Interviewer: The target is the Era-type G domain of the GTPase Era from Tropheryma whipplei: RSGIITLVGRPNVGKSTLINSLVGEHLSITSDKPQTTRRIIRGVISRMNAQIAITDTPGIHKPKTPFGKGLNEMTTCALSASDSIGICLPVNQKIGSGDRFILDKVEAIGPYKKIAIVTKIDRVEKRDLLLKLSEISDLGCNFAAVVPVSAKRAVQIDLLKDVFFENCLN

The starting design is a 75-residue minibinder: MSYEGITIRDFEYKGRKYLLLVKTESEDPDNPSWKLFIAPNDDGDDYSKNVIVEKIKGQKATDETVDKHARKLLN

Modelled complex:
Amino acid sequence: RSGIITLVGRPNVGKSTLINSLVGEHLSITSDKPQTTRRIIRGVISRMNAQIAITDTPGIHKPKTPFGKGLNEMTTCALSASDSIGICLPVNQKIGSGDRFILDKVEAIGPYKKIAIVTKIDRVEKRDLLLKLSEISDLGCNFAAVVPVSAKRAVQIDLLKDVFFENCLN
Amino acid sequence: MSYEGITIRDFEYKGRKYLLLVKTESEDPDNPSWKLFIAPNDDGDDYSKNVIVEKIKGQKATDETVDKHARKLLN
Repeated sequence: RSGIITLVGRPNVGKSTLINSLVGEHLSITSDKPQTTRRIIRGVISRMNAQIAITDTPGIHKPKTPFGKGLNEMTTCALSASDSIGICLPVNQKIGSGDRFILDKVEAIGPYKKIAIVTKIDRVEKRDLLLKLSEISDLGCNFAAVVPVSAKRAVQIDLLKDVFFENCLN
Repeated sequence: MSYEGITIRDFEYKGRKYLLLVKTESEDPDNPSWKLFIAPNDDGDDYSKNVIVEKIKGQKATDETVDKHARKLLN
């Protein structure tokens, strides 16, 4: 069995550090196919008879110029090729318009299984984490799971992998 | 205790420590509603994958109703 999860989030949400923690060693392979969506495969996680490719879509964010509009169309195509979407939300930042833009784009593409990944939990007290989870609940998004993690301290990284294998296989 | 907006308090049940977050969504006496969030609050790195969340309608949030719902959810 196999699956593809694409991780999305605003800049500086800890996505790269998270990917490194999930896969250990980097693998950067670009699928270069004419007339198809380009994907940047950052790594593969494996279990007995199952594999999940973890991909990245650079630049899914609110366009600041007309050129940013074209990039967002490429990112939309990459998201459409995924089995699941992991949305990275750092605990130590409020959910803002950039995050809502990403969520709206993901919702517009189709009925994917979405996983909220609450990053950087090592930077706050549990009280602040609880406040963040309340904020996520108010989004009204249908997340298959909400998983607090710290890539820096390796907190709940194995749990996040379990959630991926539960929700992201084709 | 007054439950306006967001209230966070300590809660202990069956020898374990928790944090409760009570988010009041309606103070209308005819249609009170609030949400209850419960997370473990010990010294370890015990973070629930899914924090317990319940929406309560038709009851005002008070120390008694919050405690009752917290105990029910933790059973």

How does it sit on the target?

Designer: Every structure and outcome here is a computer prediction, unconfirmed by experiment. Three binder strands lie across a target helix. The binder's I6, I8, L19, L21 and F37 cover a surface that includes the target's K126, R127, L130, L131 and S134, while binder K23 and K35 form salt bridges with target D138. A binder loop carrying D45, Y47 and K49 reaches toward target R153, V155 and beyond. Throughout, residues numbered above 100 are the target's and the rest are the binder's.

Interviewer: What does K49D do in that loop?

Designer: It ranks worse than the starting design, which remains the baseline. K49 rests against L159 and V163 and pairs with E166, whereas the aspartate variant cannot be placed reliably on the target. A short, negative side chain probably suits neither the hydrophobic neighbors nor the glutamate.

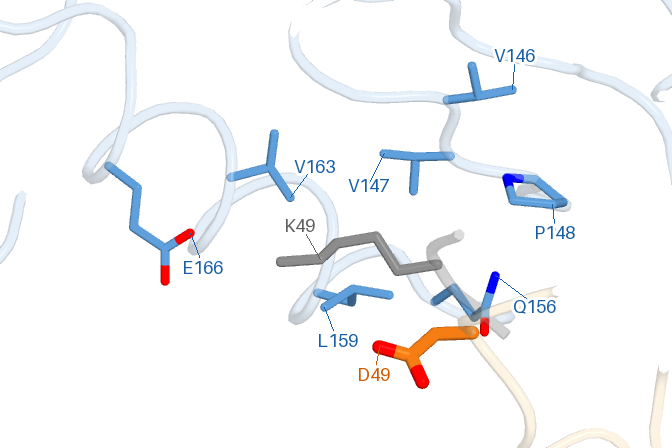
K49D near target Q156, L159, V163 and E166, with the old side chain gray, the new one orange and target residues blue. Throughout, dashed lines are the polar contacts of just the one model drawn; a bond that most other predictions lack is treated as absent in the text.

Interviewer: And A39I, on the third strand?

Designer: That scores above the baseline and is carried forward. Alanine only grazes L130, but isoleucine reaches K126, L129 and L130, apparently filling spare room. Nearby, L19 gains contact with L130, and P40 and S48 gain backbone hydrogen bonds to the target. In exchange, F37 leaves L130, G44 loses its bond to K126, and K35 loses its salt bridge.

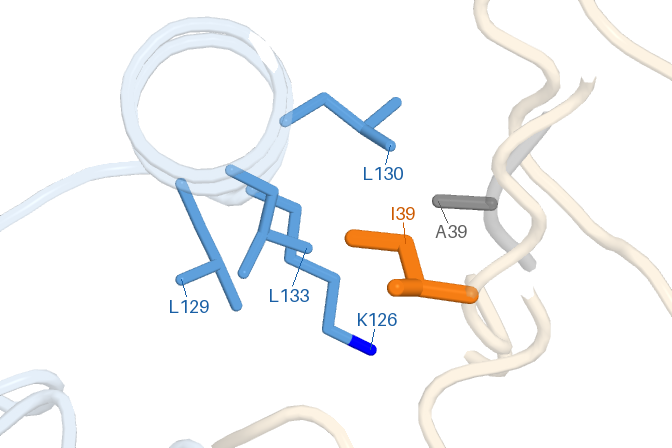
A39I beside target K126, L129, L130 and L133.

Interviewer: What about F37H, on the same strand?

Designer: It ranks about level, so the baseline keeps F37. Phenylalanine now lies against L133, S134 and S137. Histidine retains only S134, while Y3 picks up L131 and K35 regains its bridge to D138. Those gains may offset the reduced packing.

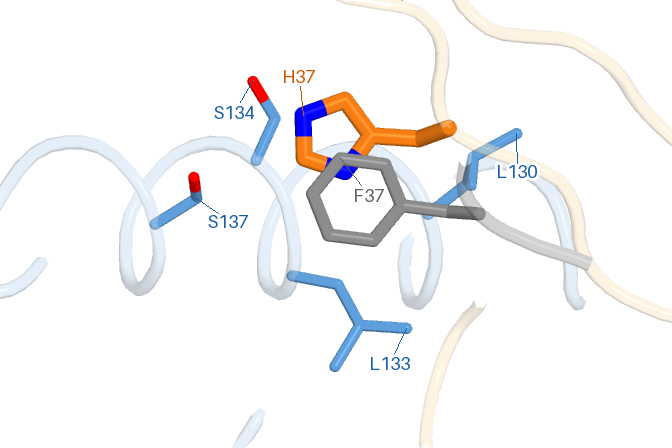
F37H with target L130, L133, S134 and S137.

Interviewer: How does the loop pair D46P/K49Y fare?

Designer: The calculation favors it, and it becomes the baseline. K49, by now only brushing L159, gives way to a tyrosine nestled among I121, K126, L129 and V155, taking over I121 and V155 from Y47. S48 gains a backbone hydrogen bond to K126. Position 46 hardly meets K126 either way, though proline may stiffen the loop. The swaps come together, so neither can take the credit alone.

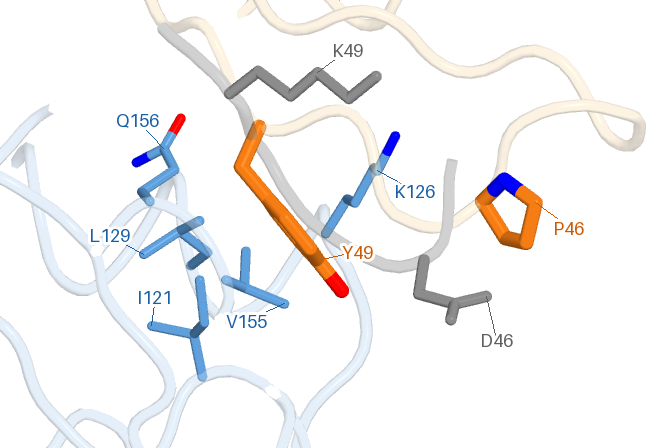
D46P/K49Y among target I121, K126, L129, V155 and Q156.

Interviewer: What happens with I39L/Y49F?

Designer: It scores far below the baseline. Leucine keeps isoleucine's contacts with K126 and L130 and adds L129. Phenylalanine makes a backbone hydrogen bond to Q156 but holds only L129 of the tyrosine's packing partners. Losing the hydroxyl may reseat the ring, although the altered branching at 39 could also contribute.

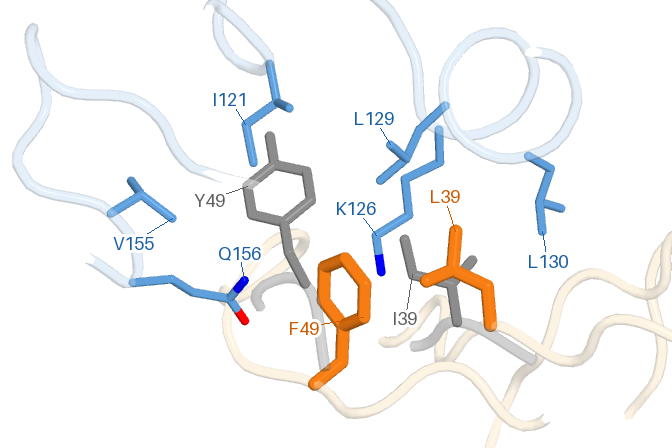
I39L/Y49F with target I121, K126, L129, L130, V155 and Q156.

Interviewer: And L21V, on the second strand?

Designer: That ranks far worse. L21 sits in the middle of the binding face against L130, L131 and S134, and with valine the prediction finds no dependable placement. Valine is shorter and branches closer to the backbone, so it may be unable to span that surface.

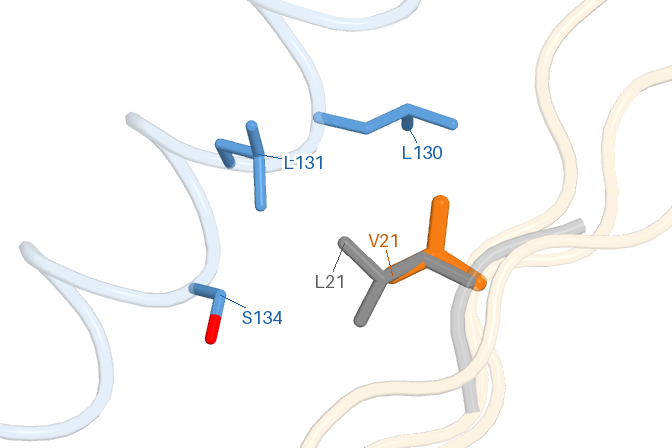
L21V laid onto the earlier design's pose, beside target L130, L131 and S134.

Interviewer: How about I8V/D45L?

Designer: The calculation strongly disfavors it. On the first strand, I8 touches both R127 and L131, while valine reaches only R127. In the loop, D45 skims K126, and leucine finds no lasting partner. Either the lost packing or a hydrophobic side chain left exposed could be responsible.

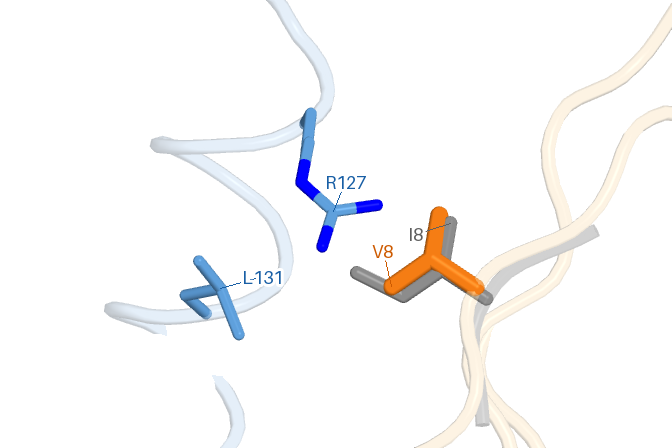
I8V next to target R127 and L131.

Interviewer: What does Y47E do in the loop?

Designer: It ranks better and joins the baseline. The tyrosine's hydrogen bond to R153 becomes a salt bridge from glutamate. With Y49 covering the hydrophobic patch, position 47 seems better used to complement the arginine's positive charge.

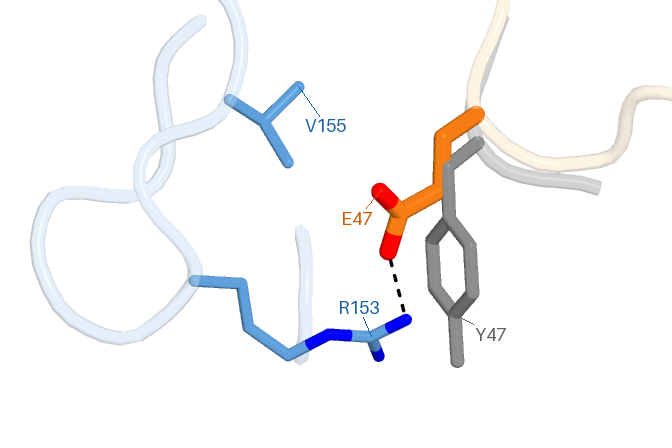
Y47E beside target R153 and V155.

Interviewer: And E25G/I39E?

Designer: This variant scores far below the baseline. Glycine removes a negative charge close to the target's D138 and makes no consistent contact, while glutamate at 39 touches K126 and L130 just as isoleucine does. The contacts alone do not explain the drop. Burying a charge against L130 may be costly, and glycine may loosen the second strand.

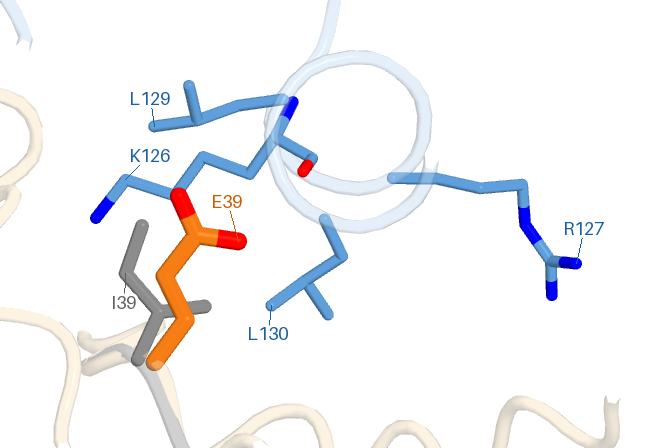
I39E with target K126, R127, L129 and L130.

Interviewer: Where does K23Q/Y49M land?

Designer: It ranks far worse. On the second strand, glutamine hydrogen-bonds to S134 and D138 but gives up lysine's salt bridge. Methionine keeps I121, K126 and L129 but misses V155, and elsewhere I6 comes away from L131. The charge pair, the aromatic ring or both may matter.

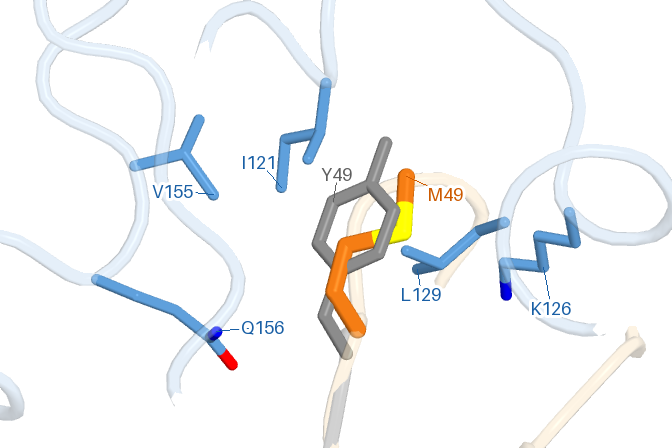
Y49M among target I121, K126, L129, V155 and Q156.

Interviewer: What about I39L/N50S?

Designer: It is disfavored by the calculation. Leucine again adds L129 to K126 and L130, loop position 50 only grazes Q156 with either side chain, and E47 gains contact with V155. Nothing there accounts for the decline. Both variants containing I39L fall behind, which suggests a preference for isoleucine's shape, but neither isolates that swap.

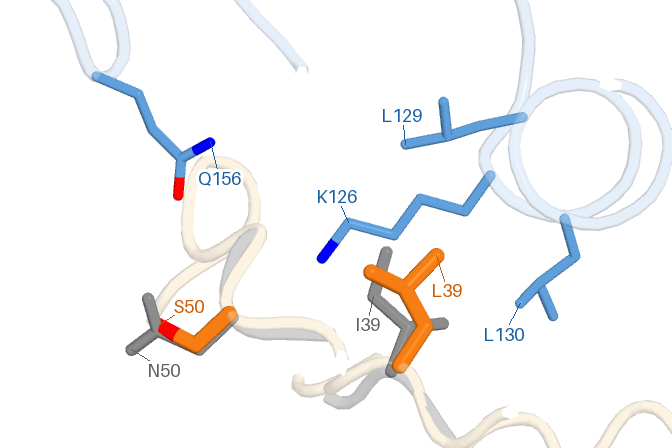
I39L/N50S near target K126, L129, L130 and Q156.

Interviewer: How does P46Y compare?

Designer: It scores below the baseline. In the current loop, P46 makes a backbone hydrogen bond to K126. Tyrosine loses it and merely brushes R153, and K23 loses its hydrogen bond to the S134 backbone. Proline's restricted geometry plausibly holds the loop in a useful shape.

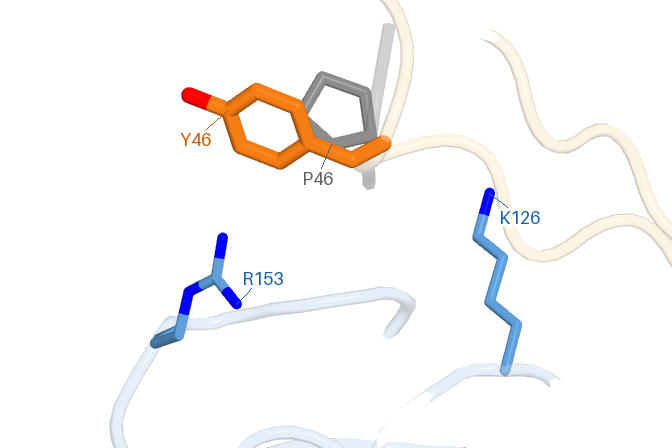
P46Y with target K126 and R153.

Interviewer: And L21Y/E47Q?

Designer: That pair ranks far worse. Tyrosine keeps leucine's partners and adds a hydrogen bond to S134, but I6 and I8 both leave L131, and K23 lets go of the S134 backbone. The ring may be crowding its neighbors away. Glutamine at 47 also forfeits the R153 salt bridge and scarcely reaches V155, so either swap could contribute.

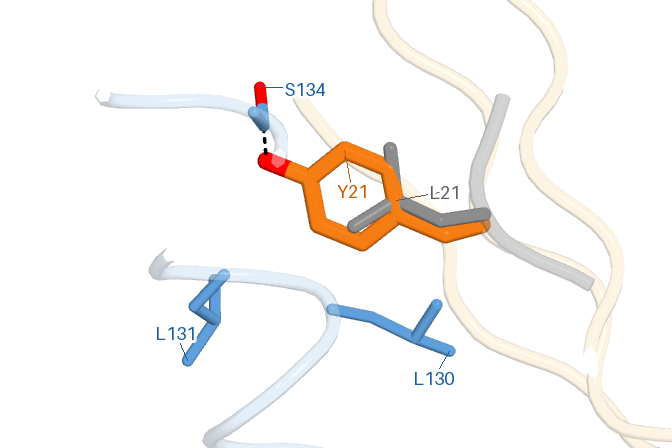
L21Y beside target L130, L131 and S134.

Interviewer: What does L21A do?

Designer: It is strongly disfavored. Alanine keeps L130 but loses L131 and S134, and F37's packing and K23's hydrogen bond at S134 go too. I8 gains L130 and D10 pairs with R127, which suggests that the sheet shifts around the gap without making up for it.

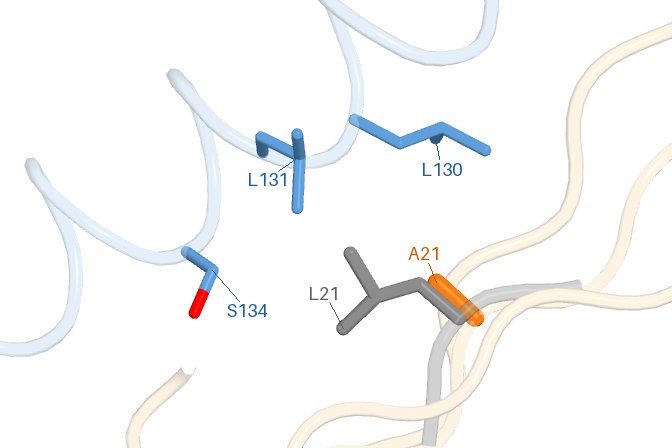
L21A with target L130, L131 and S134.

Interviewer: And L21F?

Designer: It scores far below the baseline. Phenylalanine touches L130, L131 and S134 as leucine does, and V51 gains L130. Yet I6 and I8 again lose L131, and K23 loses its bond to the S134 backbone. Here the swap stands alone, supporting the idea that a ring at 21 is too bulky for the surrounding residues to settle.

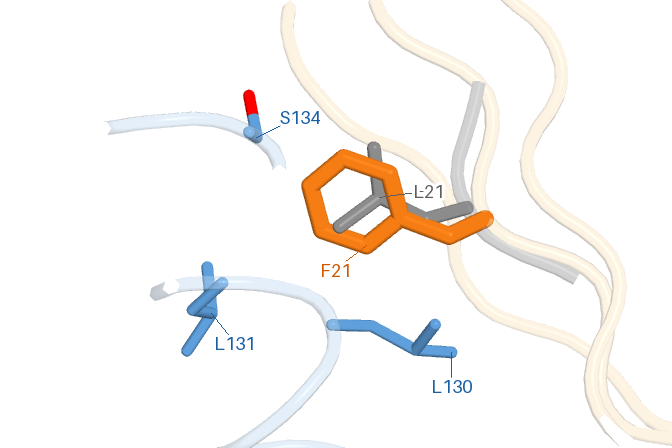
L21F next to target L130, L131 and S134.

Interviewer: Which design ranks best overall?

Designer: The one carrying A39I/D46P/Y47E/K49Y, which ranks far better than the start and has a confidently predicted interface. Its sequence is: MSYEGITIRDFEYKGRKYLLLVKTESEDPDNPSWKLFIIPNDDGDPESYNVIVEKIKGQKATDETVDKHARKLLN

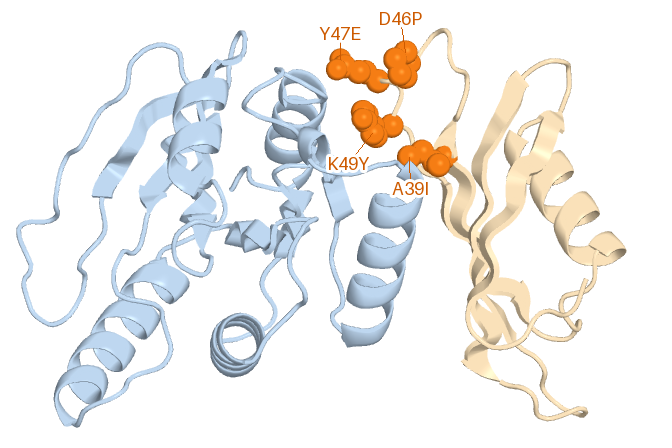
The whole final complex, with the target pale blue, the binder pale orange and side chains that differ from the start as orange spheres.

Interviewer: So what does this target want from a binder?

Designer: The predictions favor a closely fitted aliphatic surface over the target helix around L130 and L131. Binder position 21 calls for leucine, with smaller and aromatic replacements all ranking far worse. Isoleucine is preferred at 39, against K126 and L130, and I6, I8 and L19 complete that face. Position 37 is more forgiving and accepts histidine.

In the loop, the favored combination is proline at 46, glutamate at 47 facing R153, and tyrosine at 49 among I121, K126, L129 and V155, with backbone hydrogen bonds gathered around K126. At the other edge, the best design keeps K23 paired with D138.

The predictions argue against resizing position 21 or replacing the proline with tyrosine. Less certainly, because those swaps come in pairs, they also argue against a charge at 39, a shorter side chain at 8, and phenylalanine or methionine at 49. A swap that adds a contact can still rank worse, so the aim is a side chain that fits its own site while leaving its neighbors seated.